The target is small ribosomal subunit protein uS9, from bacteria.

Target sequence: MVTISSEQEVKPTKLKPYFYACGRRKTASARIRLFPNGSGNLQINDKSGEEYLQKRGALISLVLTPFRLTKTKGLFDVTIKVVGGGMEGQAEAIRHGIALALQKYNENFRPILKKAGLITRDSRIKERKKPGLHGARRAHQWSKR

Starting minibinder sequence: SEWEELRERIEALEDYDDELFEFLFDADYFLAENFEERFPDDVEEFRELIEKADDTFGEESKRYMRQAVEVLRRILRAQ

The predicted pose of the binder on its target:
């Protein structure tokens, strides 16, 4: 484990204001913004996560699973815009998106998130892998810096 | 070539595409790190457009995404 503590700064040159990812489950779609240096706030569709999920503890716990697995509870604020599906599908889409955003924040989180089944191959994207958006351009001028 | 592939993917979009959103927000980080000093107004315009796309849904969101892609193309061609 090479995760630094919240007090130790490694380099300021790569600090992003947030990490963006989209999660999906069936017809539910979630747009996630993960803000580092937060206080554990969760906002879903302009409501607190508890209010949006109707204080259903199982759904709240499901949504927060990626933070539990990576031991990052309380370190991030998260804002979420979710549409489609039912409440359970939305919670799963949110969980998926948070996991994707966390691995963007720290690639060392990928193994534990993948082991828990939260980092799936995107089944809605053809498995042909990188025919356009990510393929030939993955290591080129913009995403590589 | 690479821009042609991206452009065709965008032109073929009929609905919301998670990959395109993630691509645009990744591009925003890249632009902020590499082009903000040289093209501050264009980078800000791009950022405003992807924020509007993220705040909306459906065809309105797609319109903002298309505009953001054109700004991105403009910035990268100016090199």
């Amino acid at each position: 484990m090479v995760t630094i503590s919240s007090e130790q700064e490694v380099k300021p040159t790569k600090l992003k204001p947030y990490f963006y990812a989209c999660g999906r489950r069936k017809t539910a779609s979630a747009r996630i913004r993960l803000f580092p240096n937060g206080s554990g706030n969760l906002q879903i569709n302009d409501k607190s996560g508890e209010e949006y999920l109707q204080k259903r503890g199982a759904l709240i716990s499901l949504v927060l699973t990626p933070f539990r697995l990576t031991k990052t509870k309380g370190l991030f604020d998260v804002t979420i815009k979710v549409v489609g599906g039912g409440m359970e599908g939305q919670a799963e889409a949110i969980r998926h998106g948070i996991a994707l955003a966390l691995q963007k924040y720290n690639e060392n989180f990928r193994p534990i998130l993948k082991k828990a089944g939260l980092i799936t191959r995107d089944s809605r994207i053809k498995e042909r892998k990188k025919p356009g958006l990510h393929g030939a351009r993955r290591a080129h001028q913009w995403s590589k810096r | 070539s690479e821009w042609e592939e991206l452009r065709e993917r965008i032109e073929a979009l009929e609905d919301y595409d998670d990959e395109l959103f993630e691509f645009l927000f990744d591009a925003d980080y890249f632009l902020a790190e590499n082009f903000e000093e040289r093209f501050p107004d264009d980078v800000e315009e791009f950022r405003e457009l992807i924020e509007k796309a993220d705040d909306t849904f459906g065809e309105e969101s797609k319109r903002y995404m298309r505009q953001a892609v054109e700004v991105l193309r403009r910035i990268l061609r100016a090199q």

Every structure and binding outcome described here is computed, and none has been measured.

## Step 1: E22M+F25M

For E22M+F25M, predicted binding moves downward relative to the reference, the best design so far and at this point the starting one. Both positions lie in the binder's second helix. E22 rests against target Y20 and A21 and hydrogen-bonds to the backbone of C22, while F25 lies against target Y18, Y20 and R33. The variant cannot be placed reliably on the target. Methionine may be a poor substitute for the carboxylate, the ring or both, and neither mutation is kept.

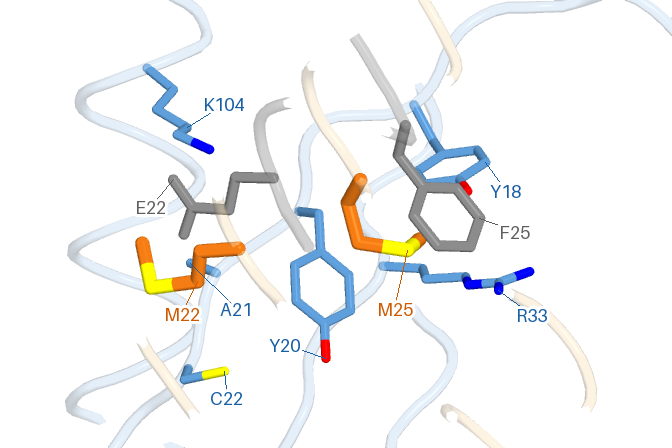
E22M+F25M near target Y18, Y20, A21, C22 and R33, with old side chains in gray, new ones in orange and target residues in blue. Only one of the repeated predictions is pictured each time, with dashes for its possible hydrogen bonds; a bond that most other predictions lack is treated as absent in the text.

## Step 2: Y16E+F25I

Provided Y16E+F25I is present, the binder's hold on the target is predicted to loosen greatly. In the reference, Y16 reaches from a binder loop to target R24. Glutamate could in principle pair with that arginine, but no dependable complex emerges. Isoleucine also removes the flat face that F25 offers the target's tyrosines, so either mutation could be responsible.

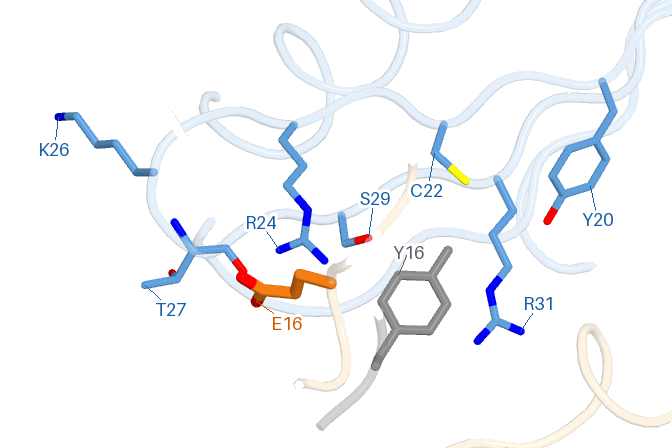
Y16E near target R24, with the variant laid onto the earlier design's pose.

## Step 3: E22L+F23M+A27I+E51G

Assuming the binder acquires E22L+F23M+A27I+E51G, the modelled complex is much less stable. In the second helix, E22 gives up its hydrogen-bonding group, while F23 and A27, which both meet target W142, change shape. In the third, glycine removes the salt bridge from E51 to target R33 and may weaken the helix itself. The variant's position on the target is uncertain, and these costs cannot be separated.

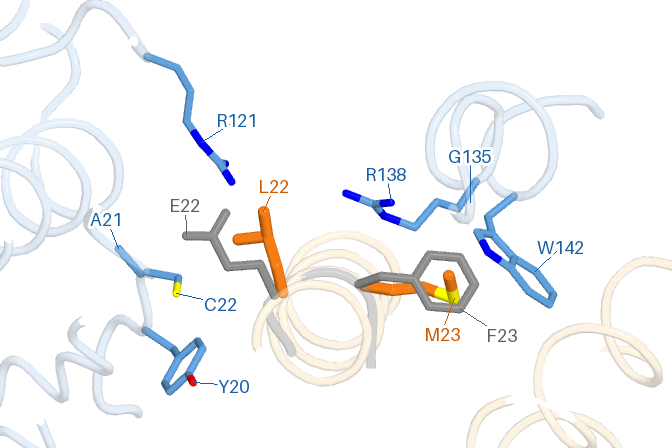
E22L+F23M near target Y20, A21, C22 and W142.

## Step 4: D18E+F30Y

With D18E+F30Y, predicted binding weakens sharply. D18, in the binder's second helix, lies against target C22 and forms salt bridges with R24 and R124; further along, F30 meets target W142. Both mutations are conservative, adding only a methylene and a hydroxyl, yet the modelling finds no convincing arrangement. The longer acid may place its charge less well, although this pair does not isolate that effect.

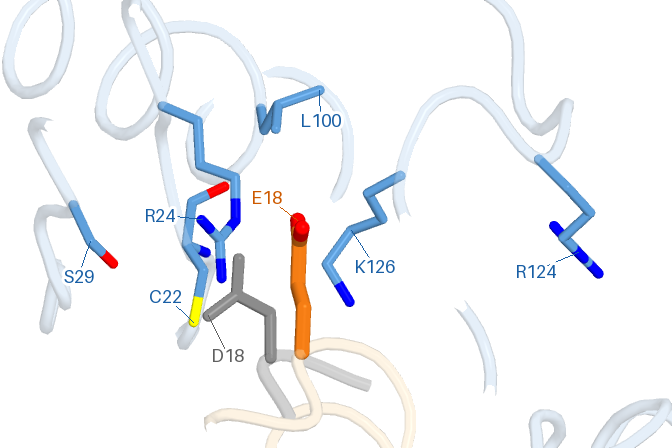
D18E near target C22, R24 and R124.

## Step 5: L6F+D54R

L6F+D54R sends predicted binding steeply downward. L6, in the binder's first helix, touches target L133. D54, in the third, hydrogen-bonds to target Y20, makes a backbone hydrogen bond to R31, and forms salt bridges with R33 and K81. No reliable complex is obtained for the variant. Arginine would bring a positive charge among these basic residues, making repulsion a plausible cause, though the bulkier F6 may contribute.

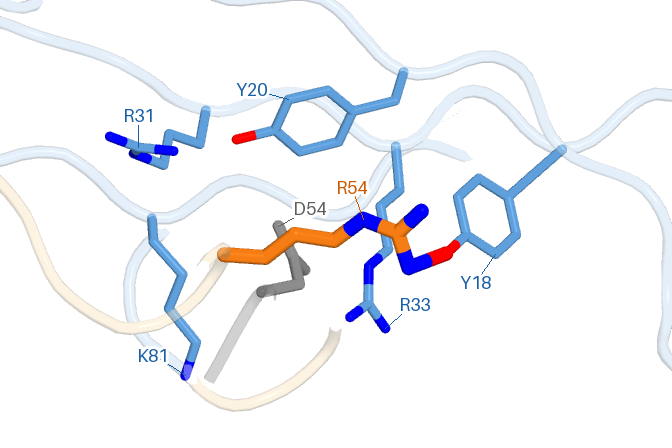
D54R near target Y20, R31, R33 and K81.

## Step 6: E2A+F30I

Provided the binder carries E2A+F30I, its grip is expected to stay about the same. Position 2, in the first helix, makes no lasting contact as either residue. Isoleucine at 30 loses the phenylalanine's contact with target W142, and the binder settles somewhat differently. That contact therefore appears dispensable, but the pair offers no gain and the reference stands.

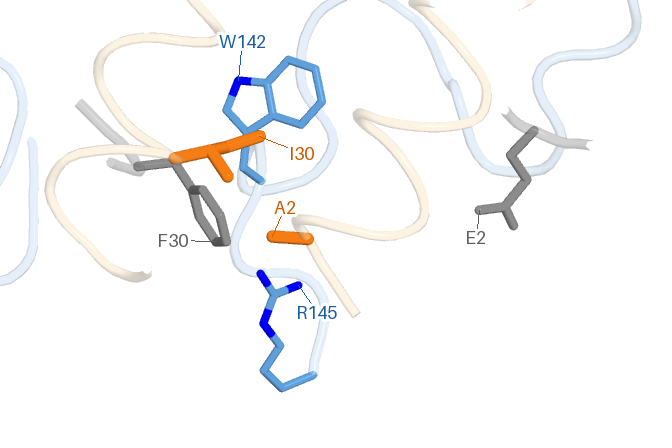
E2A+F30I with target W142 and R145, the old binder laid onto the new pose.

## Step 7: E5D+F57I

If the binder acquires E5D+F57I, the computed complex is far less stable. E5, in the first helix, only grazes target P131 and G132. F57, in the loop after the binder's third helix, lies against R31 and V83 on the target's strands. The variant finds no trustworthy placement. Isoleucine remains hydrophobic but lacks a broad ring to lay against an arginine, which suggests that greasiness alone is insufficient here.

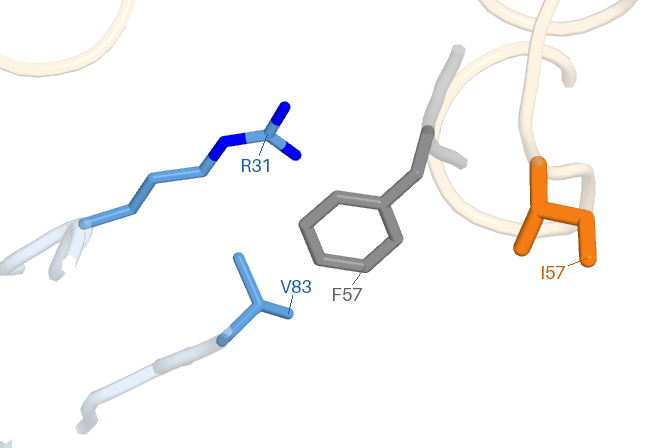
F57I near target R31 and V83, with the variant laid onto the earlier design's pose.

## Step 8: L20W+F57Q

With L20W+F57Q, predicted binding weakens. L20, in the binder's second helix, has no regular contact with the target, whereas glutamine at 57 replaces the ring over target R31 and V83 with a flexible polar group. The binding mode again becomes uncertain. Losing that ring is a likely cause, but a large tryptophan at 20 could also disturb the binder's own fold.

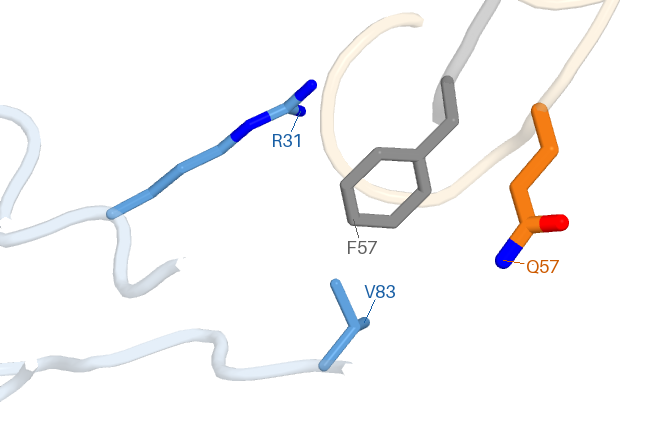
F57Q near target R31 and V83.

## Step 9: E33L+D54H

For E33L+D54H, the predicted direction of binding is upward, and the variant becomes the reference. Leucine at 33, in the second helix, drops the glutamate's faint contact with target K14. H54 keeps the hydrogen bonds to target Y20 and R31 and lies against Y20 and K81, although the aspartate's salt bridges are gone.

The binder also repositions. Its F21 gains target C22 and its Y29 gains target L15 and P17, while its Y16 leaves target R24 and its F25 leaves target R33. A largely neutral ring that can still hydrogen-bond may fit this site better than an acid, though E33L may share the credit.

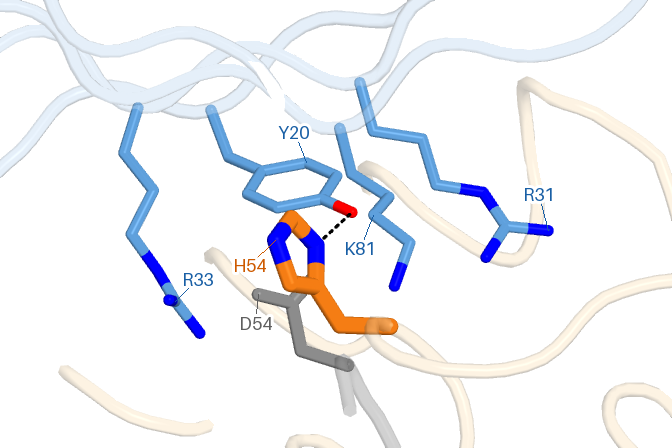
D54H near target Y20, R31, R33 and K81.

## Step 10: D28G+F57M

Provided D28G+F57M is present, the modelled hold loosens considerably. Binder D28 only brushes target Y18, but glycine there may destabilize the second helix. F57, which now covers target R31, K81 and V83, gives way to a flexible chain, and the variant has no well-defined position. The result agrees with the earlier non-aromatic replacements at 57, each of which also came with a second mutation.

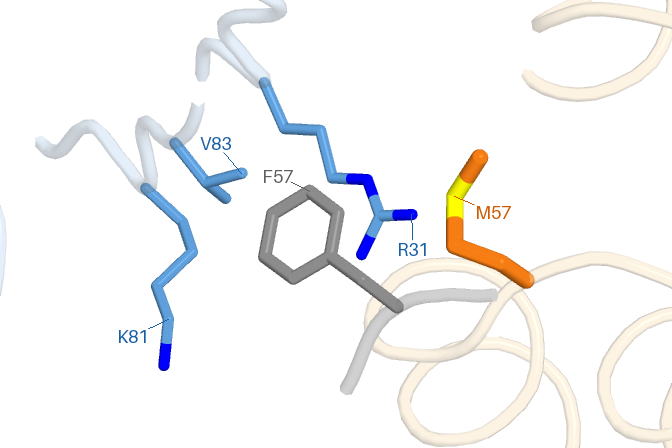
F57M near target R31, K81 and V83, with the variant laid onto the earlier design's pose.

## Step 11: F21I+F25W

Assuming the binder takes on F21I+F25W, the complex is predicted to be less stable. In the second helix, I21 retains the phenylalanine's contacts with target Y20 and R31 but loses C22. W25 keeps target Y18 and Y20, reaches R33 and adds a hydrogen bond to Y18 involving the backbone. As the binder moves, its F57 gains target V82, but its D26 loses a salt bridge to target K16 and its Y29 leaves target K16 and P17. The local gains apparently fail to offset the losses, and the pair is discarded.

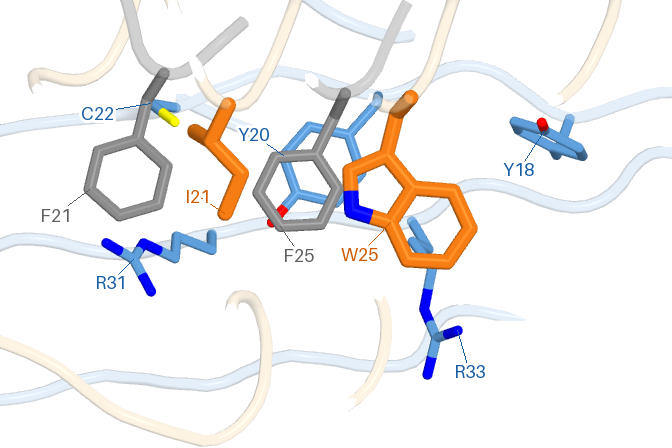
F21I+F25W near target Y18, Y20, C22, R31 and R33.

## Step 12: E2K+Y29R

With E2K+Y29R, computed binding weakens markedly. Binder E2 has no stable partner on the target, while Y29 lies along the target loop at L15, K16 and P17 and hydrogen-bonds to the backbone of K14. No credible complex is found for the variant. Both mutations make the binder more positive, and arginine beside the loop's lysines may be particularly unwelcome.

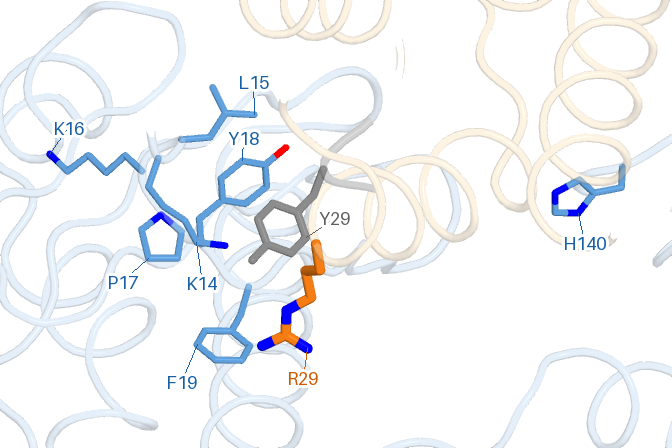
Y29R near target K14, L15, K16 and P17.

## Step 13: L20G+F57W

L20G+F57W moves predicted binding upward, and both mutations pass into the reference. Binder position 20 stays out of contact. W57 keeps the phenylalanine's hold on target R31, K81 and V83 and extends it to S29 and V82. In the adjusted complex, binder F25 regains target R33 and binder D28 meets target L15, while binder D26 and Y29 both leave target K16. The wider indole, covering more of the strand surface, is the most natural explanation, although an indirect effect of glycine cannot be excluded.

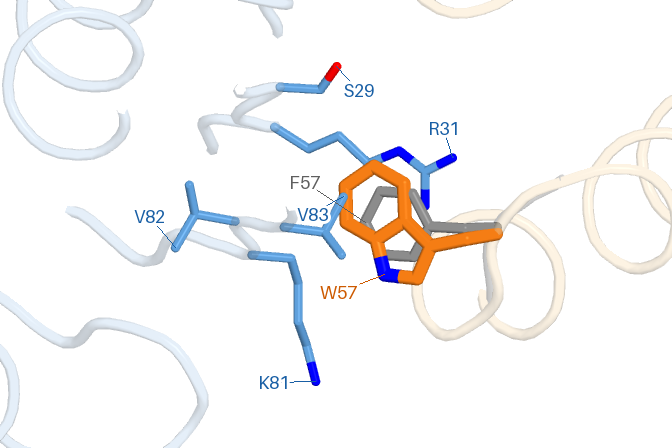
F57W near target S29, R31, K81, V82 and V83, with the old binder laid onto the new pose.

## Step 14: L13I+R47Y

Provided the binder carries L13I+R47Y, its hold is expected to loosen. Position 13, in a binder loop, does not engage the target in either form. R47, in the third helix, rests against target L15, a contact that tyrosine fails to maintain. The binder moves and its D28 also loses L15, so poorer support for this target loop may account for the decline.

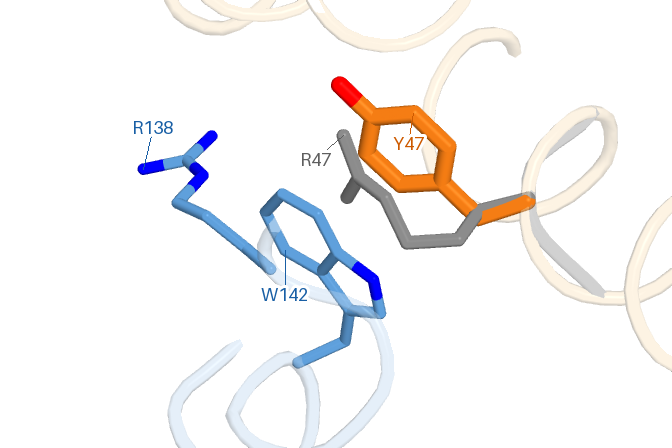
R47Y with target R138 and W142, the old binder laid onto the new pose.

## Step 15: E36Y+H54E

Should the binder acquire E36Y+H54E, the modelled complex becomes much less stable. E36, in the second helix, has only a glancing contact with target T13. Glutamate at 54 removes the ring that sits against target Y20 and K81, and the variant cannot be positioned with any certainty. An acid might seem suited to such basic surroundings, but the result suggests that shape matters as well as charge, with the effect of Y36 unresolved.

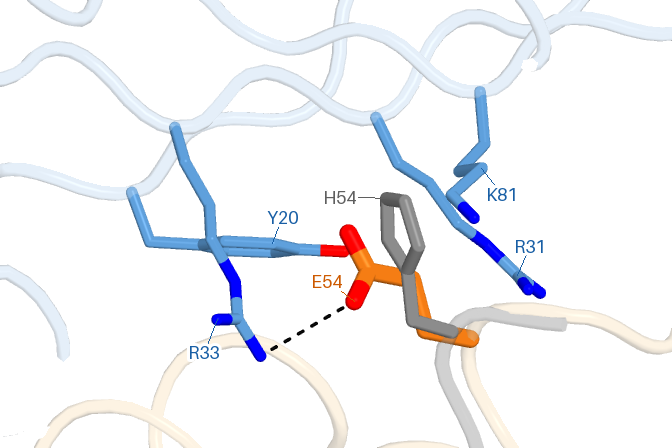
H54E near target Y20, R31, R33 and K81.

## Step 16: I10L+F25H+Y29N+E36L

With I10L+F25H+Y29N+E36L, predicted binding improves, and this variant becomes the reference. Position 10, in the first helix, remains out of contact, and L36 only skims target L15. H25 keeps the phenylalanine's contacts with target Y18 and Y20 and adds a hydrogen bond to Y18, while releasing R33. N29 exchanges the tyrosine's contacts with target L15 and P17 for contact with Y18 and a hydrogen bond to its backbone.

The binder resettles so that its H54 meets target R33, its E22 leaves target A21 and C22, and its D28 leaves target L15. Compact polar side chains around target Y18 plausibly supply the gain, though no mutation is tested alone.

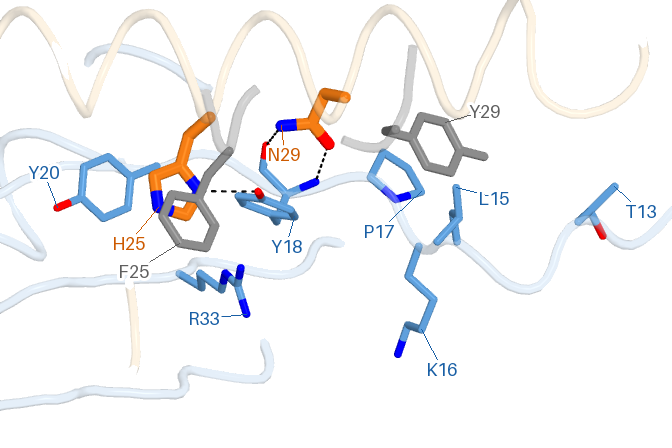
F25H+Y29N near target L15, P17, Y18, Y20 and R33.

## Step 17: F21M+R47Y+H54D+W57F

For F21M+R47Y+H54D+W57F, predicted binding runs strongly downward. M21 keeps target Y20 but loses R31. D54 retains the backbone hydrogen bond to target R31 and forms a salt bridge with R33, yet gives up Y20 and K81. F57 covers only target R31 and V83, surrendering S29, K81 and V82. In the altered complex, binder S61 also loses its hydrogen bond to target R31.

There are gains at the edge, where binder Y47 hydrogen-bonds to target T13 and touches K14, and binder D28 pairs with that lysine. These seem unable to compensate for thinner coverage of the target's strands.

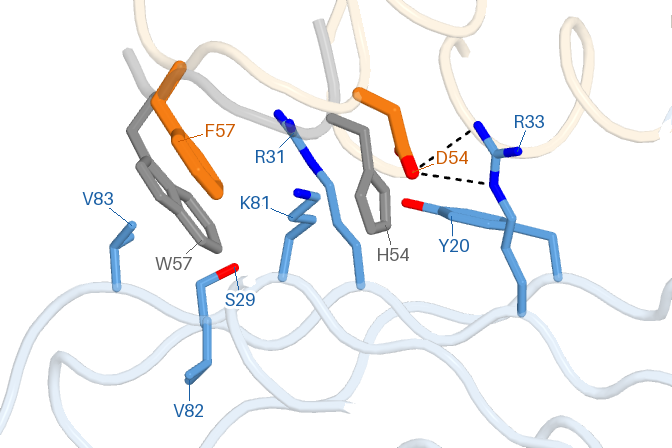
H54D+W57F near target Y20, S29, R31, R33, K81, V82 and V83.

## Step 18: E19R+A32L+S61A+M65Q

Provided E19R+A32L+S61A+M65Q is present, the predicted grip slackens. In the second helix, arginine at the previously unengaged position 19 brings a positive charge close to target R121. In the fourth, A61 cannot make the serine's hydrogen bond to target R31, and Q65 loses the methionine's slight contact with it. The binder moves, its L32 spreading over target L15, K16 and P17 and its L33 reaching P17. Repulsion and the missing hydrogen bond probably outweigh this added contact.

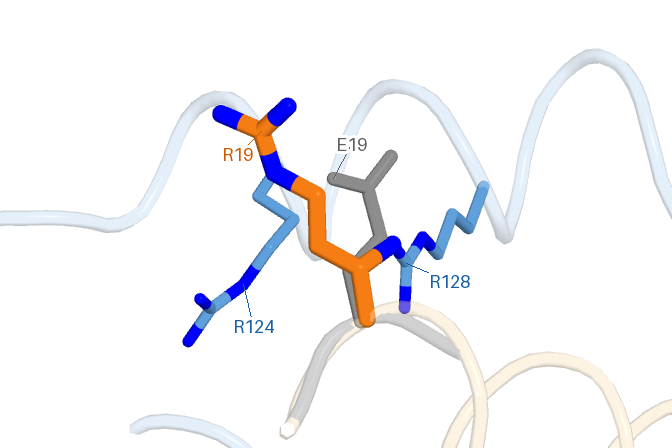
E19R with target R124 and R128, the old binder laid onto the new pose.

## Step 19: A12K+E19F+F21Y+I50A

Assuming the binder acquires A12K+E19F+F21Y+I50A, the computed complex is far less stable. K12, in the first helix, stays clear of the target, F19 gains contact with target R124, and Y21 keeps the phenylalanine's contacts with target Y20 and R31. Alanine at 50, in the third helix, loses slight contacts with target Y18 and R33, and binder S61 loses its hydrogen bond to target R31 as the complex rearranges. These modest changes do not explain so large a decline, though the binder's reduced negative charge may contribute.

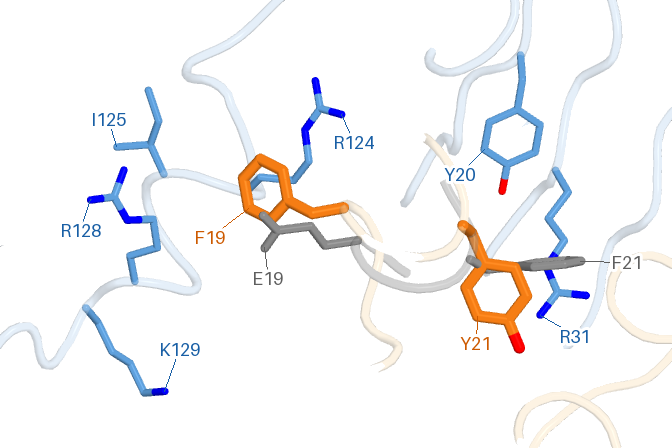
E19F+F21Y near target Y20, R31 and R124.

## The final design and the target's preferences

The best design overall comes from step 16 and carries I10L+L20G+F25H+Y29N+E33L+E36L+D54H+F57W. It is predicted to bind far better than the starting design, and its interface is modelled with confidence.

Final sequence: SEWEELRERLEALEDYDDEGFEFLHDADNFLALNFLERFPDDVEEFRELIEKAHDTWGEESKRYMRQAVEVLRRILRAQ

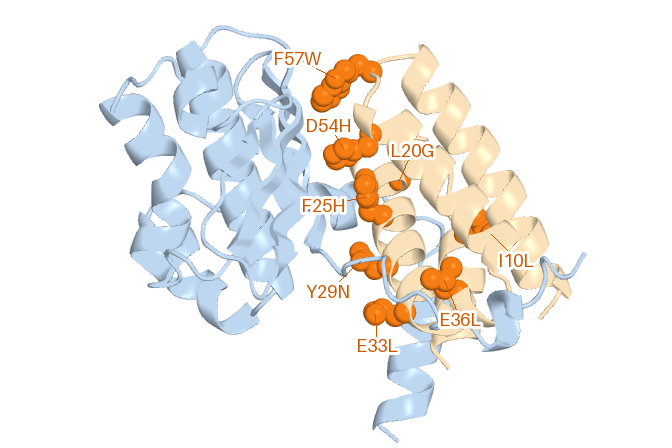
The whole final complex, with the target in pale blue, the binder in pale orange and the side chains that differ from the start as orange spheres.

The predictions favor a binder that covers the target's strands around Y20, R31 and K81 to V83 with rings. Binder position 57 does best with a broad aromatic group, tryptophan, and position 54 with histidine, which lies against target Y20, R31, R33 and K81. Phenylalanine is preferred at 21, against target Y20 and R31. Beside target Y18, the favored side chains are compact and able to hydrogen-bond, as binder H25, D28 and N29 all do. Target R31 also takes backbone hydrogen bonds from binder A53, H54 and T56, and a hydrogen bond from S61 that is worth preserving.

Around this center, the models favor acids facing the basic surface: binder D18 with target R24, binder E22 and D26 with target K104, binder E51 with target R33, and binder D55 with target K81. They disfavor non-aromatic residues at 57, acids or arginine in place of H54, added positive charge near the target's lysines and arginines, and contacts with the K14 to P17 loop gained at the expense of the strands. Because every step combines mutations, these preferences remain inferences, best supported at 54 and 57, where several variants agree.